An antibody that binds across exposed β-strands has to cover scattered nonpolar side chains while accommodating the charges and backbone polar groups among them. That is the problem posed by this site on a KH domain-containing protein from Granulicella sp. dw_53, where phenylalanine, isoleucine and proline lie among lysines and acidic residues. All structures and binding effects described here are computed, and none has been measured.

Target sequence: MNDIQIIVDWMDSLIQVLVDYPKDVFVKALPTSEGFTLSVIVNPVDTEKLIGREGSNAEALQQLLVEVGMVKNLKLSLDIEGQQAPQENAVR

Starting antibody Fv: VH: QVQLVQSGAEVKKPGSSVKVSCKASGGTLSGYYISWVRQAPGQGLEWMGGIIPELGFINYAQKFQGRVTITADESTSTAYMELSSLRSEDTAVYYCARANYKSIRHDGNDVWGQGTMVTVSS VL: QSVLTQPPSVSGAPGQRVTISCTGGNSNSGKRIFVHWYQQLPGAAPKLLIYGNDKRPSGVPDRFSGSQSGTSASLAITGLQADDEADYYCQSEDNVNLPGFFGGGTQLTVL

This is the structural model for those sequences.
Amino acid sequence: MNDIQIIVDWMDSLIQVLVDYPKDVFVKALPTSEGFTLSVIVNPVDTEKLIGREGSNAEALQQLLVEVGMVKNLKLSLDIEGQQAPQENAVR
Amino acid sequence: QVQLVQSGAEVKKPGSSVKVSCKASGGTLSGYYISWVRQAPGQGLEWMGGIIPELGFINYAQKFQGRVTITADESTSTAYMELSSLRSEDTAVYYCARANYKSIRHDGNDVWGQGTMVTVSS
Amino acid sequence: QSVLTQPPSVSGAPGQRVTISCTGGNSNSGKRIFVHWYQQLPGAAPKLLIYGNDKRPSGVPDRFSGSQSGTSASLAITGLQADDEADYYCQSEDNVNLPGFFGGGTQLTVL
């Protein structure tokens, strides 16, 4: 329990640095059969900034979280509320 | 529509244990967190702990750690709460309630059992 | 671990608006919390009234509304009716985001 709480607080703090409205950041740990999904809620105007160009920030956060989980023997994944799969030309 | 149906009222002596059941009727426990919440006469709601039966995930409120045991049987769609070493202060109505644990939204306890009165008296 | 504070009682006349506050229960950072509200009529089990700060389940009239600012949440009831006389509880989520601790409750009296 302490490890997942520490990881949630850490991810929360990290995302606050990346957004314009840090007070609206909320990170939720959703239990799964093998570990947790960390669900992230931010101010809607921050969603694209958090995801980054072509999803680059979201992918970096996801991979870092997975590696932290492997060190702690927890299967962790990241889900940003409102995120769409990255597509270079989908919206153009 | 789903209902949570709880076992009947119980009268217990101090030092004994009680086990209350909570059965999902018209649905399953799959996808849900089942909480146990009690209410002493004239008092407020007090969360005791809960279980996600399909994952085997259980958490307890610190006040009840060591005295409460929460279990479930998915084959019968039934959750259980057992409180041991009963005292007169444990006299209360005991509720079960569910919440969707799979939602990325913030869901509350949308369905409650009818309550089970447990009276602890000598 | 956090304590959610509600006023012990509030009152209002039929047709009026009342609010019930729910404060505390958060980290010291002023982060947005998620609060659920329940109505408990005399002799009945609690009923979900508002979830996720401001959302209404099907069947709950829109004269019930919720709001949140920082570490404080509020339930508003407009067009107060005699049948609204009940106890009202707020509930917060924990860091693993399961519904958890309740506020102390607020007794609403309709005068």

Binder residues carry H: for the heavy chain or L: for the light chain, and target residues have no prefix. Numbering runs sequentially along each chain and follows no antibody scheme. Each round modifies the template, the best design so far, and is compared with it.

Round 1 makes H:Tyr101→Met/L:Gly30→Asp/L:Lys31→Gln. The tyrosine, in CDR-H3, grazes Leu30 and Pro31. In CDR-L1, the glycine has no lasting contact, while the lysine brushes Asp12, Gln16, Lys23 and Val25. The variant scores below the template. It cannot be placed reliably on the target, so the cause is uncertain, although a more negative loop may suit the vicinity of Asp12 poorly.

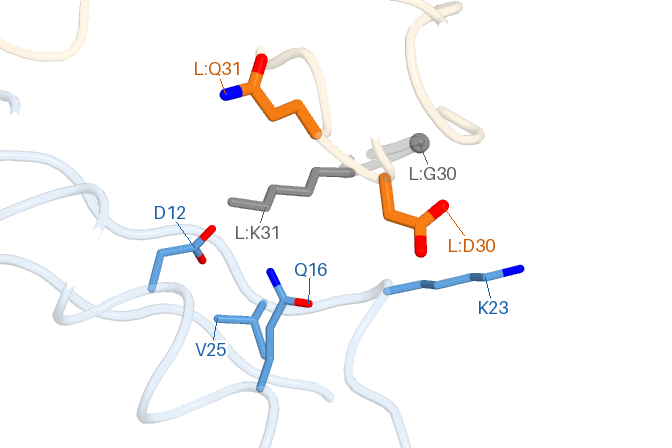
L:Gly30→Asp/L:Lys31→Gln with Asp12, Gln16, Lys23 and Val25, showing old side chains in gray, new ones in orange and target residues in blue. Only one of the repeated predictions is pictured each time, with dashes for its possible hydrogen bonds; some don't hold up in repeat predictions, and the text doesn't count them.

Round 2 combines H:Leu55→Gly/H:Phe57→Leu/L:Asn95→Leu. In CDR-H2, the leucine rests against Pro31, Thr32 and Ser33, and the phenylalanine against Pro31 and Phe36. The CDR-L3 asparagine skims Gln5, Val8, Val27 and Ala29. This design is predicted to bind much more weakly. No dependable pose emerges, but shrinking both CDR-H2 side chains plausibly uncovers Pro31.

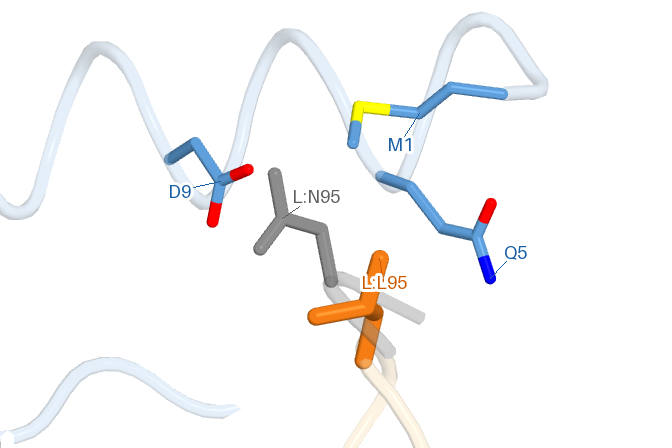
L:Asn95→Leu with Met1, Gln5 and Asp9.

Round 3 tests H:Leu55→Asp alone, putting a charge where leucine covers Pro31, Thr32 and Ser33. The substitution is predicted to be tolerated, and the template stays unchanged. Aspartate still lies against Thr32 and Ser33 and forms hydrogen bonds with the serine, including its backbone. Both this position and H:Ile52 lose their packing with Pro31, while L:Leu98 gains it and H:Phe57 reaches Thr32. The new interactions appear to offset the lost ones.

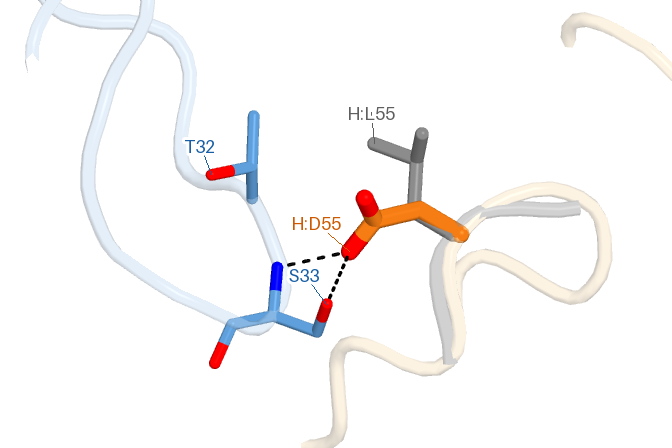
H:Leu55→Asp beside Thr32 and Ser33, with the old binder laid onto the new pose.

In round 4, H:Tyr101→Phe removes the hydroxyl from a ring in marginal contact with Leu30 and Pro31. The variant underperforms in silico. Phenylalanine just reaches Pro31, and so small a change in contacts does not explain the result. The hydroxyl may help to position or solvate CDR-H3.

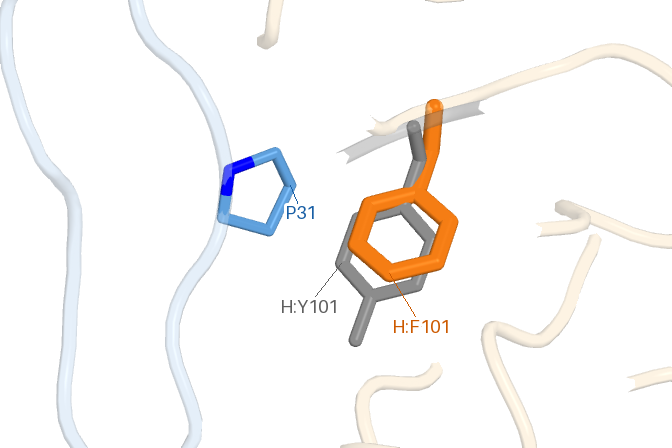
H:Tyr101→Phe next to Pro31.

Round 5 introduces H:Phe57→Leu/H:Ser103→Gly/H:Ile104→Met. The phenylalanine covers Pro31 and Phe36. In CDR-H3, the serine lightly contacts Lys28 and Leu30, and the isoleucine grazes Leu30, Ser39, Ile41 and Glu81. Together the substitutions are predicted to destabilize the complex. The pose is uncertain, leaving lost aromatic packing and a more flexible loop as possible causes.

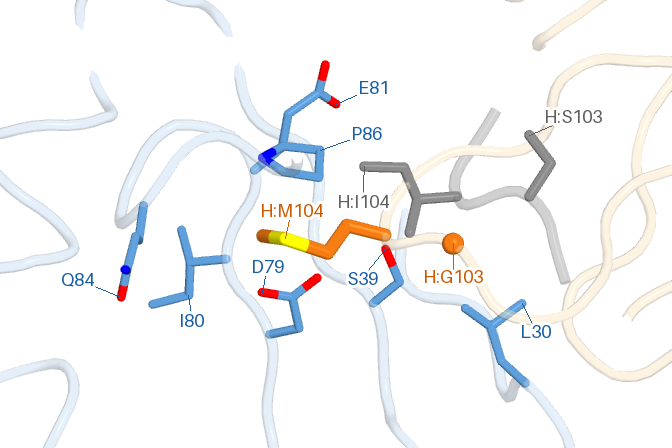
H:Ser103→Gly/H:Ile104→Met with target residues including Leu30, Ser39 and Glu81.

Round 6 enlarges two of those residues with H:Phe57→Trp/H:Ser103→Ile, replacing the ring on Pro31 and Phe36 and the serine near Lys28 and Leu30. The pair scores far below the template. There is no trustworthy pose to inspect, though either larger side chain could crowd the interface.

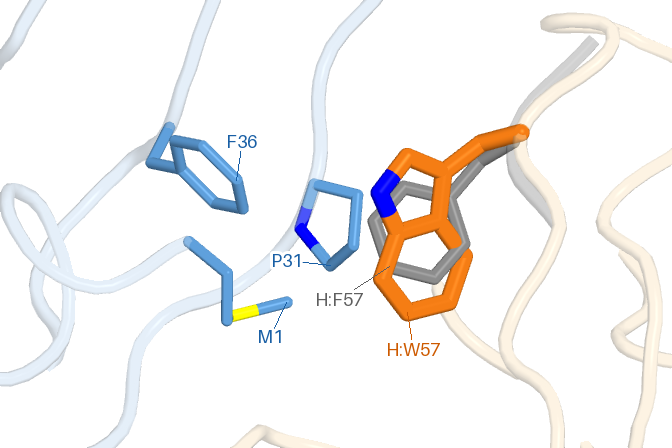
H:Phe57→Trp with Met1, Pro31 and Phe36, the variant laid onto the earlier design's pose.

Round 7 makes L:Glu93→Thr in CDR-L3, where glutamate only brushes Lys28. The variant is predicted to bind more tightly and becomes the template. Threonine packs against Phe26 and hydrogen-bonds to Lys28. Elsewhere, the L:Asp94 backbone gains a hydrogen bond to Lys28, L:Arg32 meets Asp24, and H:Arg105 settles against Ile41. Glutamate might seem the natural partner for lysine, but a short side chain offering both a methyl and a hydroxyl probably fits these aromatic and charged neighbours better.

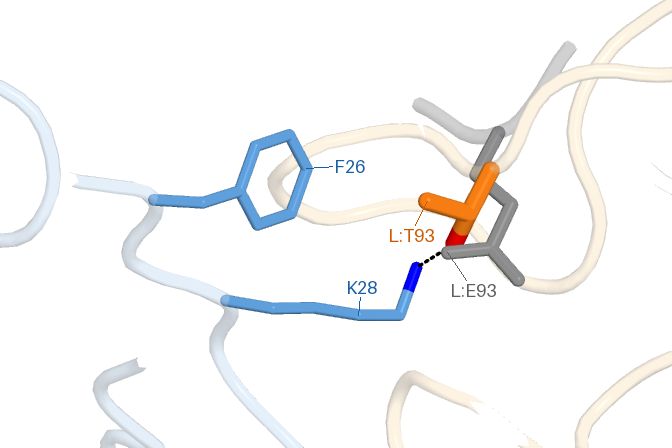
L:Glu93→Thr with Phe26 and Lys28.

Round 8 tries H:His106→Glu in CDR-H3. The histidine lies against Phe26 and Lys28 in the starting design but has no persistent contact in the current template. The substitution is predicted to be damaging. Glutamate scarcely reaches Lys28. Some packing is gained elsewhere, but L:Thr93 leaves Phe26, and hydrogen bonds from L:Lys31 to the Val25 backbone and from L:Asn95 to the Val27 backbone disappear. The new charge may shift how the light chain sits.

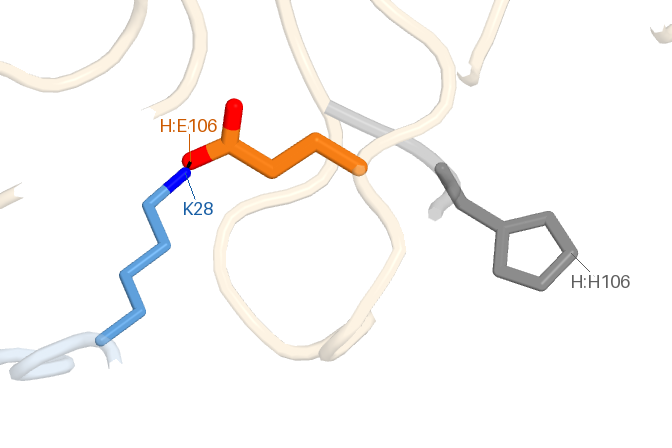
H:His106→Glu near Lys28.

Round 9 pairs H:Arg105→Leu/L:Arg32→Pro. The CDR-H3 arginine packs against Ile41 and Glu81 and forms a salt bridge with the latter. The CDR-L1 arginine lies on Asp24 and shares a backbone hydrogen bond with Lys23. Predicted binding is far weaker. Neither new residue holds a target contact, and L:Thr93 and H:Ile104 both lose Phe26. Proline lacks an amide hydrogen and restricts the backbone, so it may distort CDR-L1, but the two substitutions are not separated here.

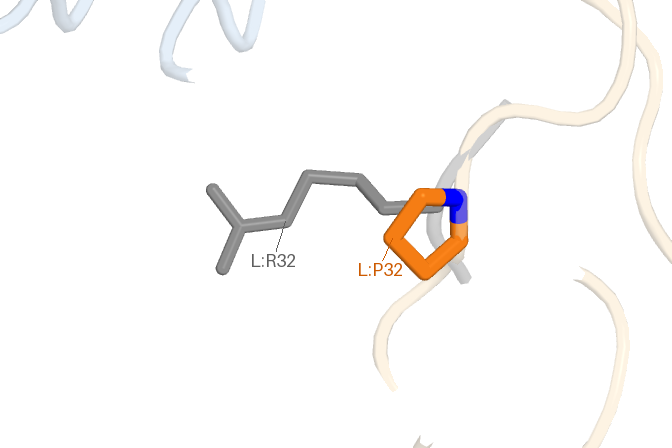
L:Arg32→Pro, with the old binder laid onto the new pose and no target residue near enough to draw.

Round 10 brings H:Ile104→Pro/L:Asn95→Lys/L:Leu98→Gln. The isoleucine now rests on Phe26, Lys28, Ser39 and Ile41. In CDR-L3, the asparagine hydrogen-bonds to the backbones of Val27 and Ala29, and the leucine covers Lys28 and Pro31. This design outperforms the template in silico, and all three substitutions are carried forward. Proline retains Ser39 and Ile41, lysine keeps the backbone bond to Ala29 and adds packing with Val8, and glutamine only skims Lys28, Ala29 and Pro31. The contacts offer no clear explanation, although proline may hold CDR-H3 in a suitable shape.

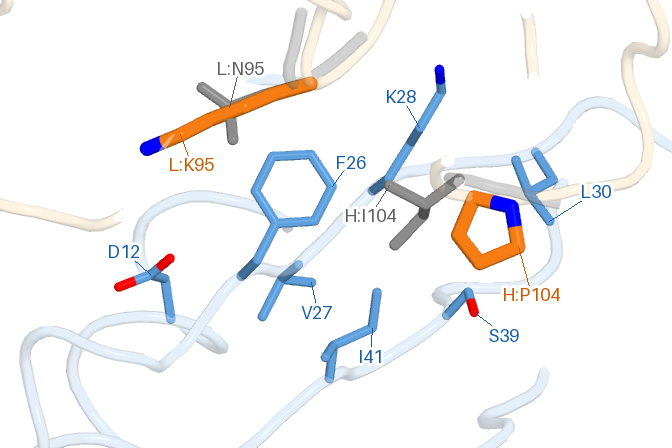
H:Ile104→Pro/L:Asn95→Lys with Asp12, Phe26, Val27, Lys28, Leu30, Ser39 and Ile41.

In round 11, H:Asp110→Thr changes a CDR-H3 residue with no regular target partner. The variant scores level with the template and is not kept. Threonine also stays out of contact, suggesting that this charge is dispensable.

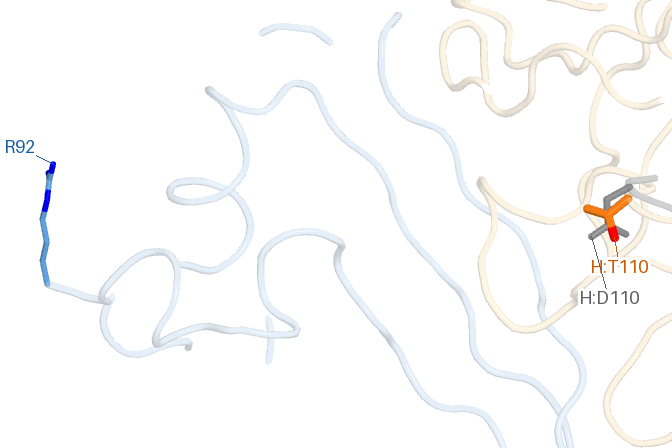
H:Asp110→Thr with the target's Arg92.

Round 12 makes L:Ser29→Asp in CDR-L1, where serine grazes Lys23. Predicted binding is essentially unchanged, so the template stands. Aspartate makes no lasting contact and probably remains solvated, since a nearby lysine does not guarantee a salt bridge.

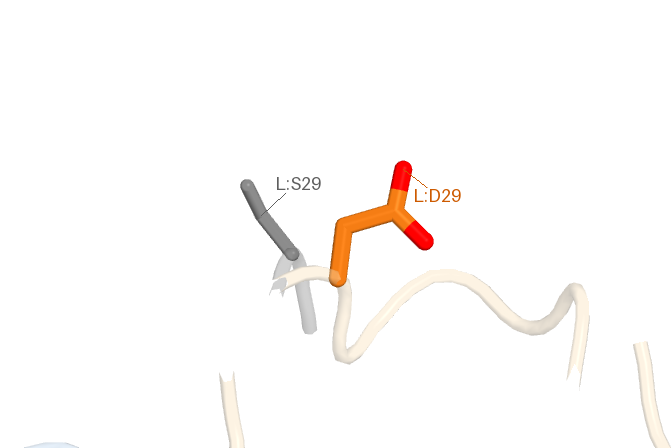
L:Ser29→Asp, with no target residue close enough to show.

Round 13 combines H:Asp107→Tyr/L:Gly30→Thr/L:Tyr51→Phe. The CDR-H3 aspartate forms a salt bridge with Lys28, the glycine brushes Lys23, and the framework tyrosine has no stable contact. The set is predicted to be severely damaging. Threonine still only brushes Lys23, and neither new aromatic residue engages the target. H:Pro104 loses Ser39 and Ile41, and L:Lys31 loses its bond to Val25, despite some new light-chain packing. Removal of the salt bridge is a likely contributor, though it is not tested alone.

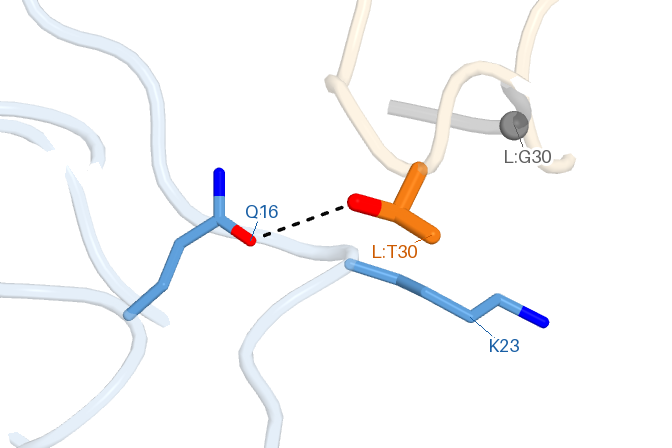
L:Gly30→Thr with Gln16 and Lys23, the old binder laid onto the new pose.

Round 14 introduces H:His106→Tyr/H:Asp110→Gln/L:Asn97→Asp. Of the old residues, only the CDR-L3 asparagine reaches the target, making slight contact with Lys28. The variant scores below the template. Aspartate keeps that slight contact and the other two make none, so the contacts leave the decline unexplained.

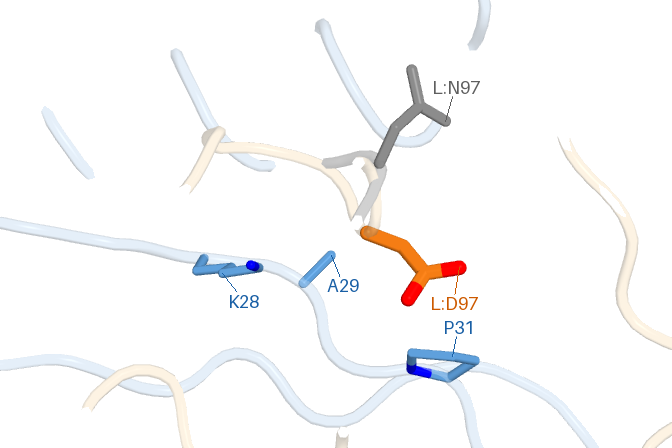
L:Asn97→Asp with Lys28, Ala29 and Pro31.

Round 15 tests H:Leu55→Pro/H:Asp110→Pro, replacing the leucine on Pro31, Thr32 and Ser33 and an aspartate with no target partner. The pair is predicted to destabilize the complex greatly. H:Pro55 keeps Thr32 and Ser33 but loses Pro31, and H:Pro110 stays out of contact. H:Pro104 gains Phe26, and L:Gln98 bonds to the Ala29 backbone. Because H:Leu55→Asp also gives up Pro31 and is tolerated, backbone strain from one or both prolines is a more plausible cause than the lost packing.

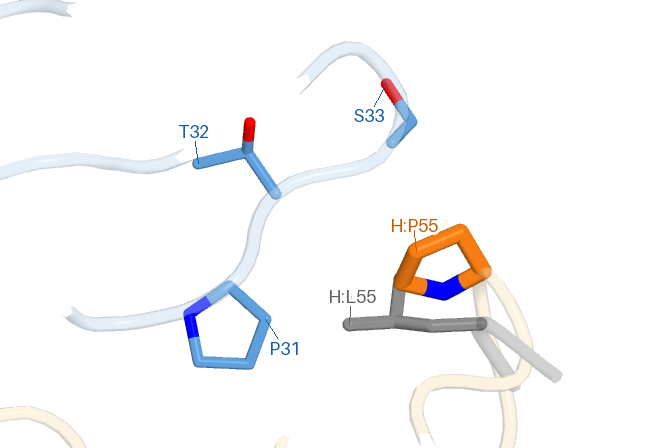
H:Leu55→Pro beside Pro31, Thr32 and Ser33.

Round 16 puts aromatics at the same positions, H:Leu55→Trp/H:Asp110→Phe, again replacing the leucine over Pro31 to Ser33 and the unengaged aspartate. This variant underperforms the template in silico. Tryptophan contacts Thr32 and Ser33 without covering Pro31, phenylalanine finds no partner, and H:Pro104 gains Leu30. The contacts say little about the cause, but either ring may be awkward for its loop to accommodate.

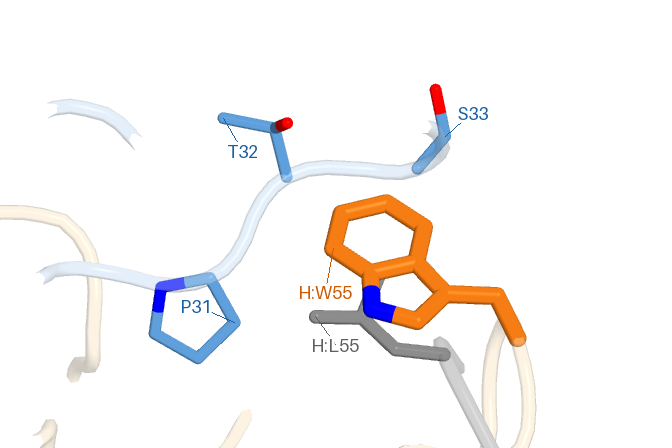
H:Leu55→Trp beside Pro31, Thr32 and Ser33.

Round 17 makes H:Asn100→Lys/H:Tyr101→His/L:Arg32→Lys. The CDR-H3 asparagine has no consistent contact, the tyrosine skims Leu30 and Pro31, and the arginine lies on Asp24 with its backbone bonded to that of Lys23. The design scores far below the template. Its placement is unreliable and the effects cannot be separated, though round 4 suggests that losing the tyrosine contributes.

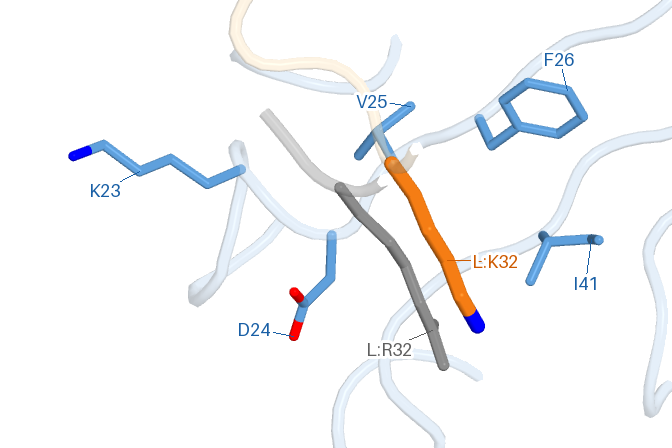
L:Arg32→Lys with Lys23, Asp24, Val25, Phe26 and Ile41, the variant laid onto the earlier design's pose.

Round 18 pairs H:Arg105→Leu/L:Pro99→Ala. The arginine packs against Ile41 and forms a salt bridge with Glu81, while the CDR-L3 proline has no lasting contact. The pair is predicted to be advantageous and enters the template. Leucine keeps Ile41 without the salt bridge, alanine makes no contact, and L:Phe34 loses Ile41. Nonpolar packing may be enough at this spot, or alanine may relax CDR-L3. The same leucine appears in round 9, which points to L:Arg32→Pro as the likelier problem there, although the templates differ.

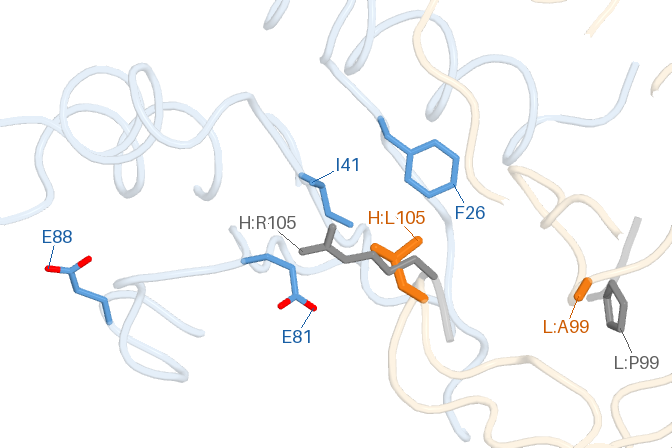
H:Arg105→Leu/L:Pro99→Ala with Phe26, Ile41, Glu81 and Glu88.

The best design overall is that of round 18, carrying H:Ile104→Pro/H:Arg105→Leu/L:Glu93→Thr/L:Asn95→Lys/L:Leu98→Gln/L:Pro99→Ala. It is predicted to bind far more tightly than the starting design, and its interface is modelled with moderate confidence.

Final sequence: VH: QVQLVQSGAEVKKPGSSVKVSCKASGGTLSGYYISWVRQAPGQGLEWMGGIIPELGFINYAQKFQGRVTITADESTSTAYMELSSLRSEDTAVYYCARANYKSPLHDGNDVWGQGTMVTVSS VL: QSVLTQPPSVSGAPGQRVTISCTGGNSNSGKRIFVHWYQQLPGAAPKLLIYGNDKRPSGVPDRFSGSQSGTSASLAITGLQADDEADYYCQSTDKVNQAGFFGGGTQLTVL

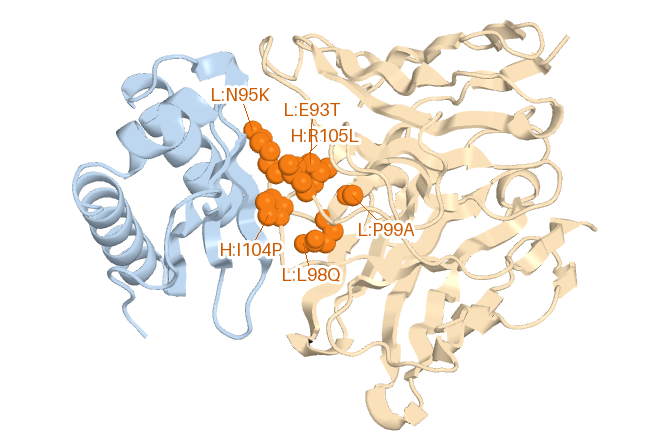
The whole final complex, with the target in pale blue, the binder in pale orange and side chains that differ from the start as orange spheres.

The predictions favor a binder that follows the target from Lys23 to Ser33. At the centre, they favor the small polar L:Thr93 against Phe26 and Lys28, the only gain traced to a single substitution. Beside it, aromatic L:Phe34 covers Phe26 and acidic H:Asp107 pairs with Lys28. The basic L:Lys31 and L:Lys95 form modelled salt bridges with Asp12 and Asp9 on the helix, while hydrogen bonds link L:Arg32, L:Lys31 and L:Lys95 to the backbone at Lys23, Val25 and Ala29, respectively.

On the heavy chain, the favored design places nonpolar H:Pro104 and H:Leu105 on Ile41 and surrounds Pro31 with H:Ile52, H:Leu55 and H:Phe57, although H:Leu55→Asp, which bonds to Ser33, is tolerated. The predictions also favor keeping H:Tyr101 and H:His106, despite their sparse contacts, and give no support to adding acids merely because a target lysine is near. With less certainty, because the evidence comes from combined substitutions, they argue against replacing H:Phe57 or H:Asp107, against proline in place of L:Arg32, and against proline or large aromatics in place of H:Leu55 and H:Asp110.